Design review of a nanobody against a DUF4384 domain-containing protein

The target was a DUF4384 domain-containing protein from Bacteroidales, possibly a single domain of it. Its site combined largely hydrophobic strand residues with loops bearing polar groups and tryptophans.

Target sequence: MSFTTVNADDDVKVVISTSKSTNYVLYPAITGVFLKLDTRDGTIQAIVPSNPKKNRVLNAEPLALDKKPGRFEMYPTDSSWVWVLFDSETGNLWNVNWNAKSIVLSKIPVTEAAY

Starting nanobody (VHH): QLQLVESGGGLVQPGGSLRLSCEASGFKLENNANYWYRQAPGKQRELVAFIVGDWWTDYADSVKGRFTISRDNAKNTVYLQMNSLRPEDTAIYYCVTARRRFLRLYSYWGKGTPVTVSS

Computed backbone of the complex, before any changes:
């Protein structure tokens, strides 16, 4: 049986780990789905424990080469699909839409004041 | 406020078909995860099927090939097409939606629609 019991009958508060010493962080995205972040380079997978065939690489290309643990963090938004990926070294931000068919990762532009 | 209303349950003979409907009000189903659960008398509640977004569906092994989950965004309604029904499919069927709001994951449950499969 590959179908994990998914409990959608309770409100769930997500506790976000921000450990700077770990290589990976696992975020609960929605009932039955987790996002696995490599904190060193910003690569991400969606993980479905009940059906691993549905696991999905969201970003395979490293966003950094120095492999510094804790460099990348993710934060949830007011959307069931979208998280914010943060590079703590450069301040760069991306939208991560883990349910998109294509263009999962899109850089958030900085709004610049007119000079 | 936020509601999920199931319909389409009833009594059906083995081998028959039913289509359950779940209409949402107060939020869009297409922006959330949608589930069908069932609970048979004296049994634990079990996940039957889910649809996440526009493309991601999955089913319990016991219903694969017989049940199909779908969503009509214009009607804000999720469906469960149940074919080749068996007596063991007898249960109350619940429509459930999971929504993320920042650090919180909310779930909304319908009241359920009974399905009885018997001769």
């Amino acid at each position: 049986m590959s179908f994990t019991t998914v409990n959608a009958d309770d409100d769930v508060k997500v506790v976000i780990s921000t450990s700077k010493s770990t290589n990976y962080v696992l975020y609960p995205a929605i009932t039955g789905v987790f996002l696995k972040l490599d904190t060193r380079d910003g690569t991400i997978q969606a993980i479905v424990p009940s059906n691993p065939k549905k696991n999905r690489v969201l970003n395979a290309e490293p966003l950094a080469l120095d492999k510094k643990p804790g460099r990348f963090e993710m934060y949830p938004t007011d959307s069931s699909w979208v998280w914010v990926l943060f590079d703590s070294e450069t301040g760069n931000l991306w939208n991560v839409n883990w349910n998109a068919k294509s263009i999962v990762l899109s850089k958030i532009p900085v709004t610049e004041a007119a000079y | 406020q936020l509601q999920l209303v199931e319909s389409g349950g009833g009594l059906v003979q083995p081998g028959g078909s039913l289509r359950l409907s779940c209409e949402a009000s107060g939020f869009k189903l297409e922006n959330n995860a949608n589930y069908w659960y069932r609970q048979a008398p004296g049994k634990q509640r079990e996940l039957v099927a889910f649809i996440v977004g526009d493309w991601w569906t999955d089913y319990a092994d016991s219903v694969k090939g017989r049940f199909t989950i779908s969503r009509d965004n214009a009607k804000n309604t999720v469906y469960l097409q149940m074919n080749s029904l068996r007596p063991e499919d007898t249960a109350i069927y619940y429509c459930v939606t999971a929504r993320r709001r920042f650090l919180r994951l909310y779930s909304y449950w319908g009241k359920g629609t009974p399905v009885t499969v018997s001769s």

All structures and binding effects were computed by a predictive model, and none was measured. Numbering is sequential along each chain, not by an antibody scheme. Every mutation was in the binder, and each design was built on and compared with the best so far, the incumbent.

1. With p.Val52Phe/p.Asp54Gly/p.Leu105Glu, predicted binding was greatly improved, and this design became the incumbent. In CDR2, Phe52 kept valine's contacts with target Trp81 and Trp98 and also reached Ile30 and Val33, apparently filling a hydrophobic patch. In CDR3, Glu105 added hydrogen bonds to target Thr31 that leucine's side chain could not make. Gly54 gave up only a marginal contact. The pose shifted, and no mutation could be credited alone.

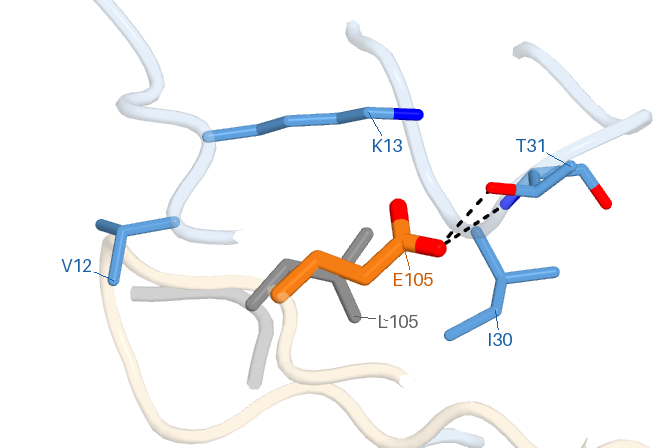
The p.Leu105Glu site, with the old side chain gray, the new one orange and target Val12, Lys13, Ile30 and Thr31 blue. These views use one predicted model apiece and draw its polar contacts as dashes; the description keeps to bonds found in a majority of the models.

2. The mutations p.Phe50Ala/p.Gly53Gln/p.Leu103Met greatly reduced predicted binding. Ala50 lost the ring's contact with target Val48, and Met103 stayed against target Pro76 but lost a backbone hydrogen bond. Gln53 gained bonds to target Asn97, Asn99 and Ala100, but the binder moved and its Tyr35 left target Thr31.

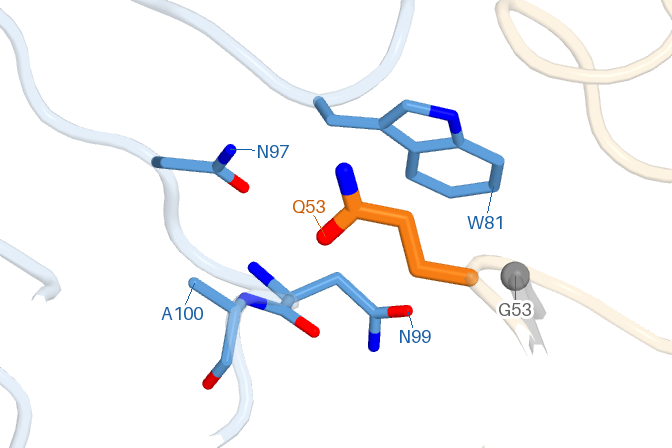
The p.Gly53Gln site beside target Trp81, Asn97, Asn99 and Ala100.

3. For p.Gly53Val/p.Ala98Val/p.Arg100Tyr, predicted binding was reduced. Arg100 had hydrogen-bonded to the backbone of target Pro28 and Ala29. In a shifted pose, tyrosine bonded instead to target Thr31, possibly displacing binder Tyr35. Val53 met target Asn99, while Val98 lost alanine's contact with target Ile30.

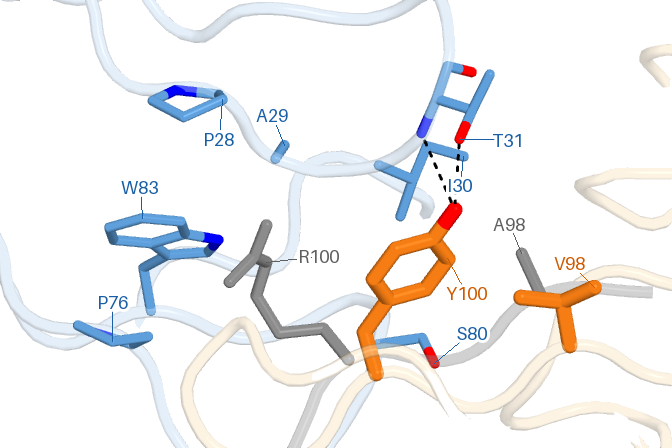
Mutations p.Arg100Tyr/p.Ala98Val with target Pro28, Ala29, Ile30, Thr31 and Ser80.

4. Introducing p.Phe52Trp/p.Trp55Pro/p.Ala98Ile reduced predicted binding. The larger ring at 52 found no new partners. Trp55 had lain against target Arg56 and Asn99 through Lys101, whereas proline only grazed Lys54, a plausible cost in buried surface. Ile98 lost contact with target Ile30.

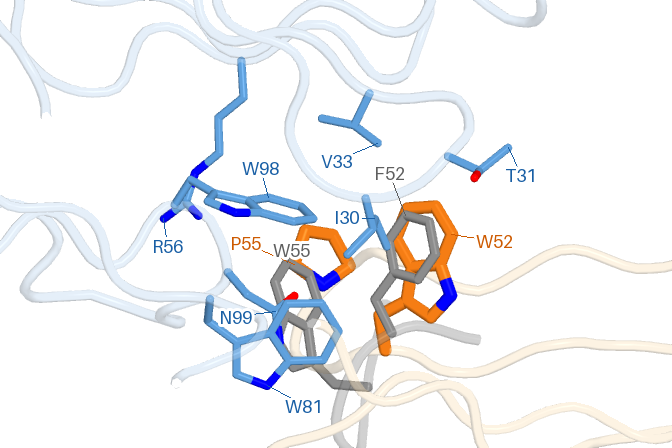
Mutations p.Phe52Trp/p.Trp55Pro among target Ile30, Arg56, Trp81, Trp98 and Asn99.

5. After p.Tyr35Thr/p.Ser107Thr/p.Tyr108Phe, predicted binding was sharply reduced, and the binder could not be placed reliably. Tyr35 had hydrogen-bonded to the target's Thr31 backbone and Ser107 to target Asp11, while Tyr108 had no stable partner. Threonine at 35 may have been too short to reach.

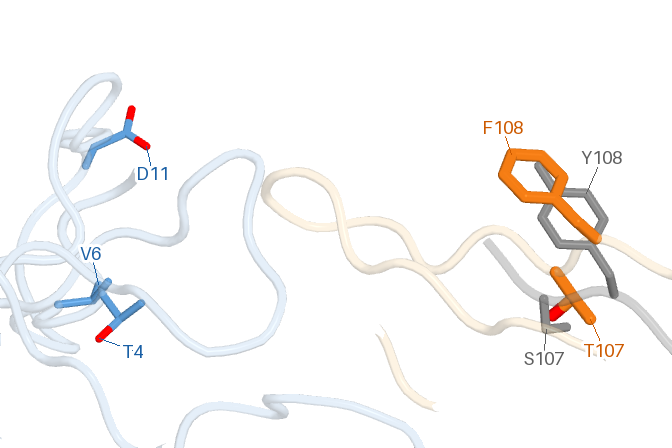
Mutations p.Ser107Thr/p.Tyr108Phe with target Thr4, Val6 and Asp11.

6. The pair p.Ala33Val/p.Arg101Thr greatly reduced predicted binding and left the pose uncertain. Neutral threonine could not replace Arg101's salt bridge to target Asp78. Branched valine may also have crowded target Ile30 and Trp81, which Ala33 had only brushed.

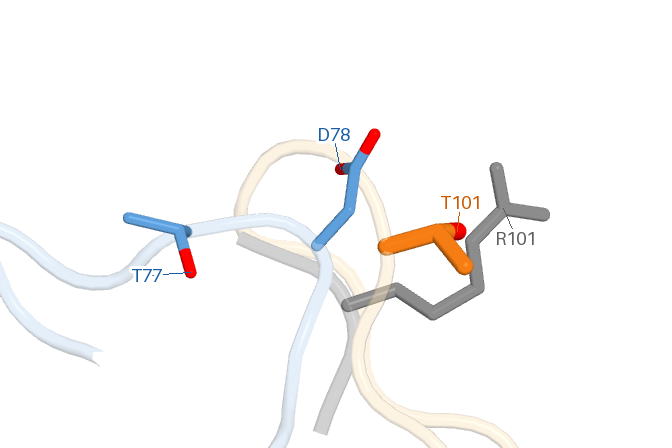
The p.Arg101Thr site beside target Thr77 and Asp78.

7. With p.Tyr35Leu/p.Phe102Asn/p.Tyr106His, predicted binding was greatly reduced. The original rings had rested on the target at Thr31, at Thr77 and Asp78, and at Ala8, respectively. Lost packing was a possible cause, but no dependable pose emerged to show it.

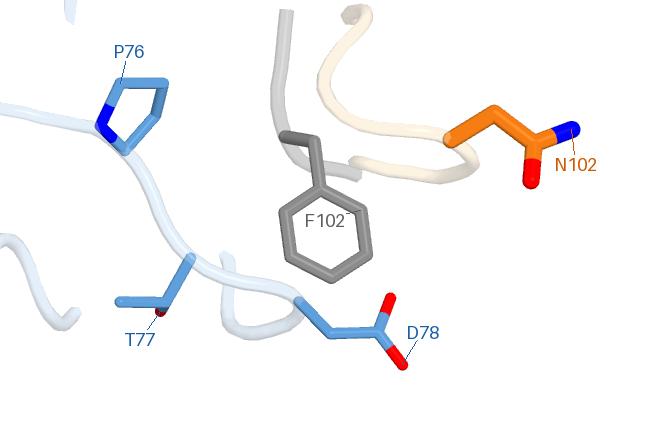
Mutation p.Phe102Asn, laid onto the incumbent's pose, with target Pro76, Thr77 and Asp78.

8. The combination p.Gly53Pro/p.Ala98Val/p.Arg104Ile improved predicted binding and was carried forward. Pro53 settled against target Trp81 and made a backbone hydrogen bond to Asn99, both of which glycine had scarcely touched; it may also have stiffened CDR2. Val98 kept contact with target Ile30, unlike in design 3, while Ile104 gave up arginine's contact with target Val12.

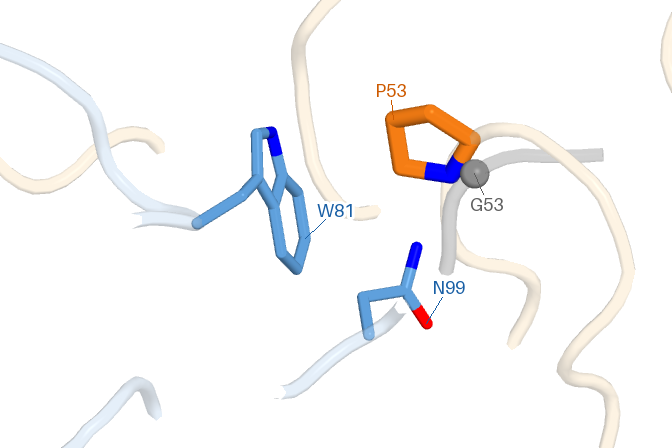
The p.Gly53Pro site beside target Trp81 and Asn99.

9. For p.Trp56Glu/p.Phe102Gly, predicted binding was sharply reduced, with no reliable placement. Binder Trp56 had covered target Ala46, Val48 and Trp98, a nonpolar surface probably ill suited to a carboxylate. Gly102 removed the ring that had lain over target Thr77 and Asp78.

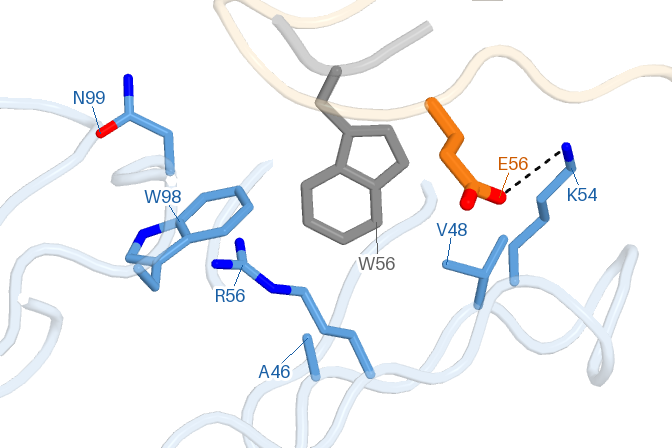
Mutation p.Trp56Glu with target Ala46, Val48, Lys54 and Trp98.

10. Introducing p.Asn31Asp/p.Asp58Glu/p.Phe102Gly greatly reduced predicted binding. Gly102 kept the backbone hydrogen bond to target Thr77 but lost the side-chain packing. The longer Glu58 lost the bond to target Asn51, and Asp31 lost a backbone bond to target Trp81. Any of these could have contributed.

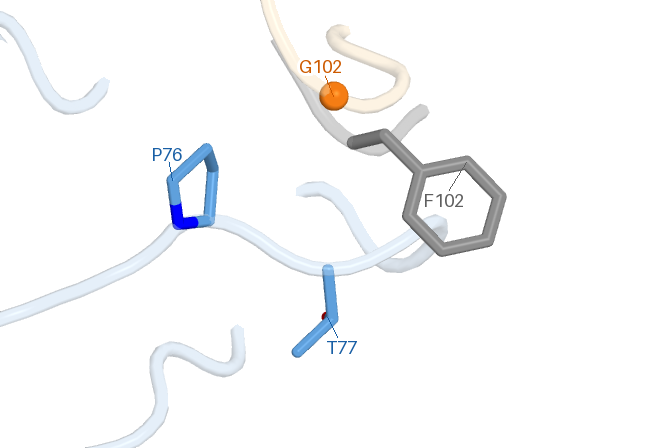
Mutation p.Phe102Gly by target Pro76 and Thr77, with the old binder laid onto the new pose.

11. With p.Ala33Gln/p.Pro53Gln/p.Trp56Gly, predicted binding was greatly reduced. The glutamines gained hydrogen bonds to target Ser80 and Asn97, but Gly56 abandoned target Ala46, Val48 and Trp98. The pose shifted, parting binder Tyr35 from target Thr31. The new polar contacts apparently did not repay the lost packing.

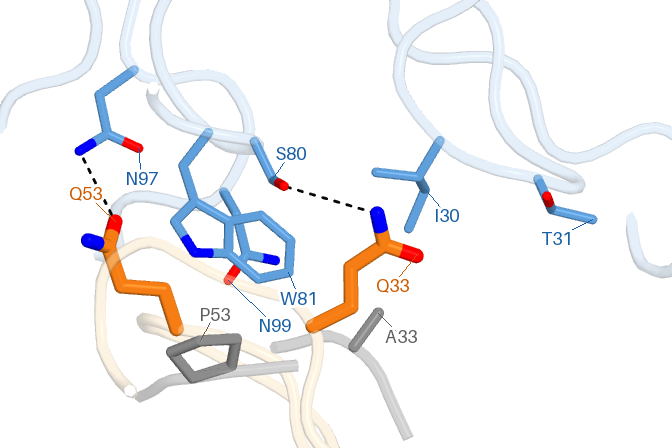
Mutations p.Ala33Gln/p.Pro53Gln among target Ile30, Ser80, Trp81, Asn97 and Asn99.

12. The pair p.Phe102Asp/p.Glu105Leu sharply reduced predicted binding and gave no trustworthy pose. Restoring leucine removed the carboxylate suited to bonding with target Thr31. Aspartate replaced a ring that had rested on target Asp78, so like charges may have repelled.

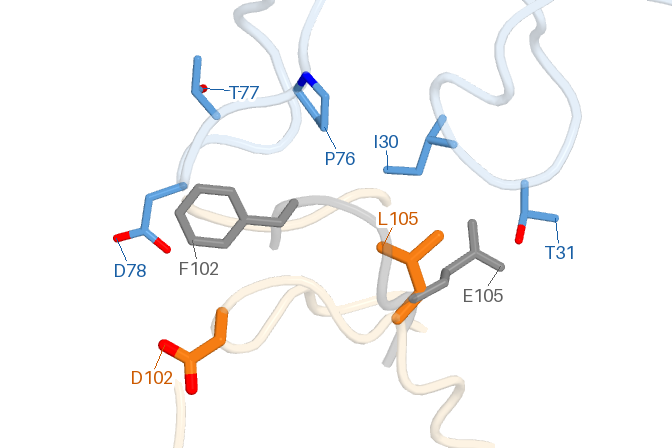
Mutations p.Phe102Asp/p.Glu105Leu, laid onto the incumbent's pose, with target Ile30, Thr31, Thr77 and Asp78.

13. After p.Asn31Asp/p.Trp56Leu, predicted binding was improved, making this the incumbent. Asp31 kept the backbone bond to target Trp81. Leu56 retained target Val48 and reached Lys54, while binder Trp55 took over target Ala46 and bonded to the backbone of Trp98 and Asn99. The smaller hydrophobic residue may have let its neighbour settle, although it was not tested alone.

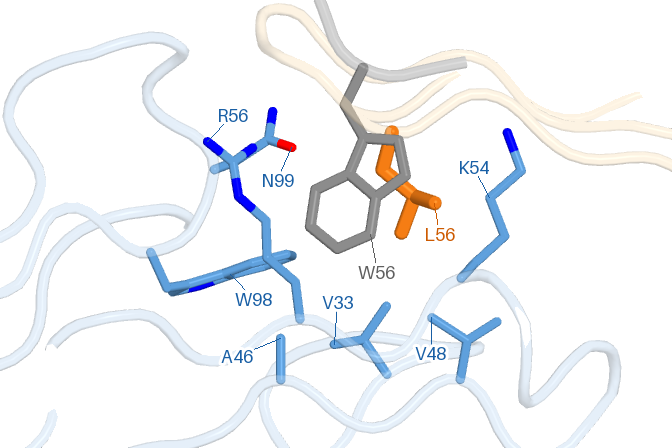
Mutation p.Trp56Leu with target Ala46, Val48, Lys54, Trp98 and Asn99.

14. The mutations p.Asp31Phe/p.Phe52Leu/p.Glu105Tyr greatly reduced predicted binding. Phe31 preserved the backbone bond to target Trp81, but Leu52 lost target Val33 and Asn99, apparently underfilling the patch. Tyr105 traded glutamate's hydrogen bonds with target Thr31 for bonding to the Pro28 backbone.

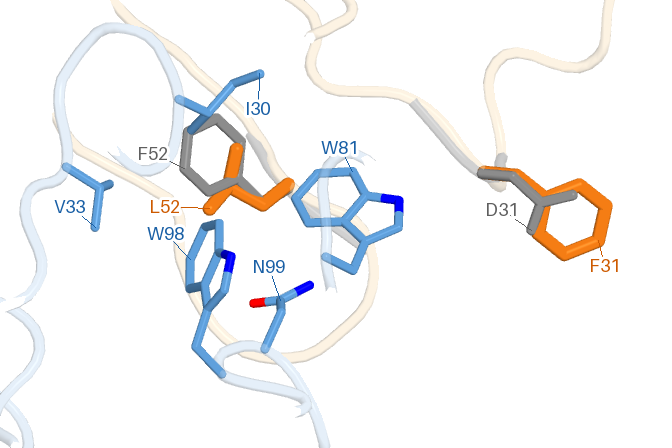
Mutations p.Asp31Phe/p.Phe52Leu by target Ile30, Val33, Trp81 and Trp98, with the old binder laid onto the new pose.

15. For p.Tyr35Leu/p.Trp55Phe/p.Thr57Gln, predicted binding was greatly reduced. Leu35 still touched target Thr31 but, lacking a hydroxyl, no longer bonded to it. The smaller Phe55 lost its packing against target Ala46, Arg56 and Asn99. Gln57 kept the backbone bond to target Lys54, making the other mutations likelier causes.

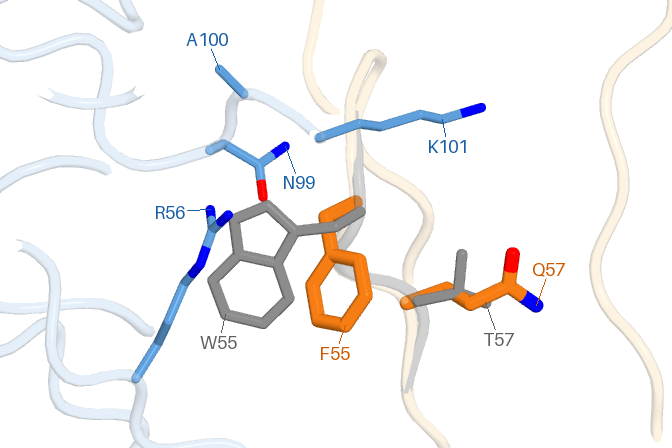
Mutations p.Trp55Phe/p.Thr57Gln by target Arg56, Asn99, Ala100 and Lys101, with the old binder laid onto the new pose.

16. Combining p.Leu56Glu/p.Thr57Ile/p.Phe102Gly sharply reduced predicted binding. Glu56 lost target Val48 and only grazed Lys54 despite their opposite charges, and binder Trp55 lost contacts gained in design 13. Ile57 and Gly102 kept their backbone bonds, but the ring's packing on target Thr77 and Asp78 was gone.

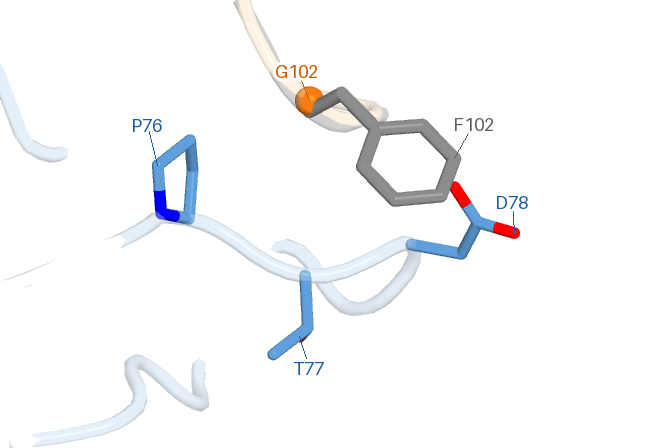
The p.Phe102Gly site beside target Pro76, Thr77 and Asp78.

17. With p.Tyr35Arg/p.Phe52Met/p.Glu105Asp, predicted binding was greatly reduced, and the pose was too uncertain to explain why. Tyr35 and Glu105 had both bonded to target Thr31, which the shorter aspartate might not reach. Flexible methionine replaced the ring that had met target Trp81 and Trp98.

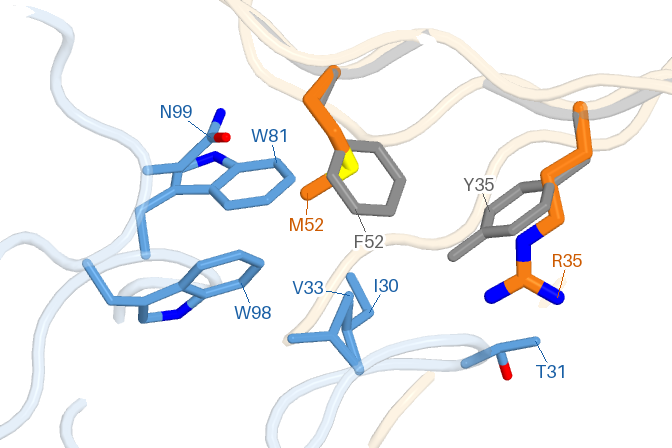
Mutations p.Tyr35Arg/p.Phe52Met, laid onto the incumbent's pose, with target Thr31, Val33, Trp81 and Trp98.

18. Introducing p.Phe52Leu/p.Thr57Ile/p.Phe102Gly greatly reduced predicted binding. Leu52 held target Trp81 and Trp98 but lost Ile30, Val33 and Asn99, and Gly102 lost its packing on target Thr77 and Asp78. Backbone bonds from Ile57 and Gly102 survived, suggesting that they were insufficient without the aromatic contacts.

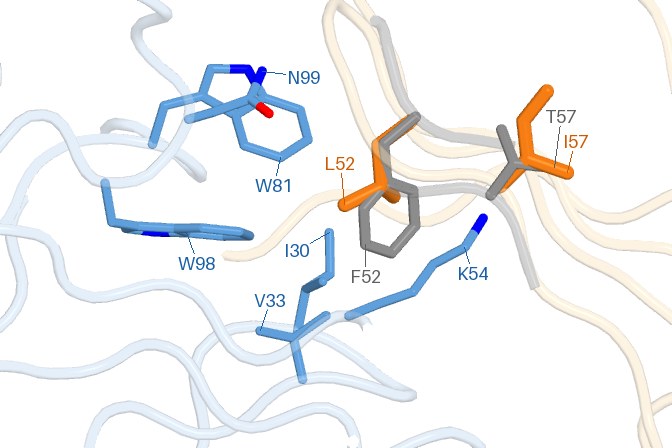
Mutations p.Phe52Leu/p.Thr57Ile by target Ile30, Val33, Lys54, Trp81 and Trp98, with the old binder laid onto the new pose.

Design 13 was the best overall, with a confidently modelled interface and predicted binding greatly improved over the start. It carried p.Asn31Asp/p.Val52Phe/p.Gly53Pro/p.Asp54Gly/p.Trp56Leu/p.Ala98Val/p.Arg104Ile/p.Leu105Glu.

Final nanobody: QLQLVESGGGLVQPGGSLRLSCEASGFKLEDNANYWYRQAPGKQRELVAFIFPGWLTDYADSVKGRFTISRDNAKNTVYLQMNSLRPEDTAIYYCVTVRRRFLIEYSYWGKGTPVTVSS

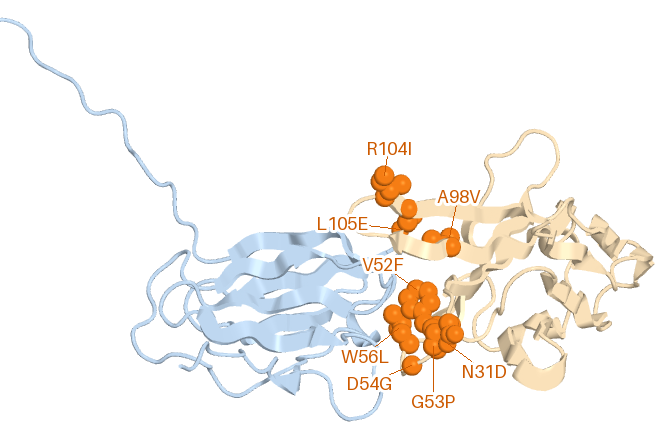
The whole final complex, with the target pale blue, the binder pale orange and side chains that differ from the start as orange spheres.

Because mutations always came in groups, the preferences at each binder position remained inferences. In CDR2, the predictions favored phenylalanine at 52 against target Ile30, Val33, Trp81 and Trp98, followed by proline at 53, tryptophan at 55 and a hydrophobic residue such as leucine at 56 over target Val48. Around target Thr31, they favored side chains long enough to hydrogen-bond, binder Tyr35 and Glu105. Along CDR3, they favored Arg100 for the backbone of target Pro28 and Ala29, a positive charge at 101 for target Asp78, and an aromatic ring at 102 over target Thr77 and Asp78. They disfavored designs that replaced binder Tyr35 or Glu105, shrank 52 or 55, put glycine or glutamate at 56, or removed the ring at 102, even where backbone hydrogen bonds survived.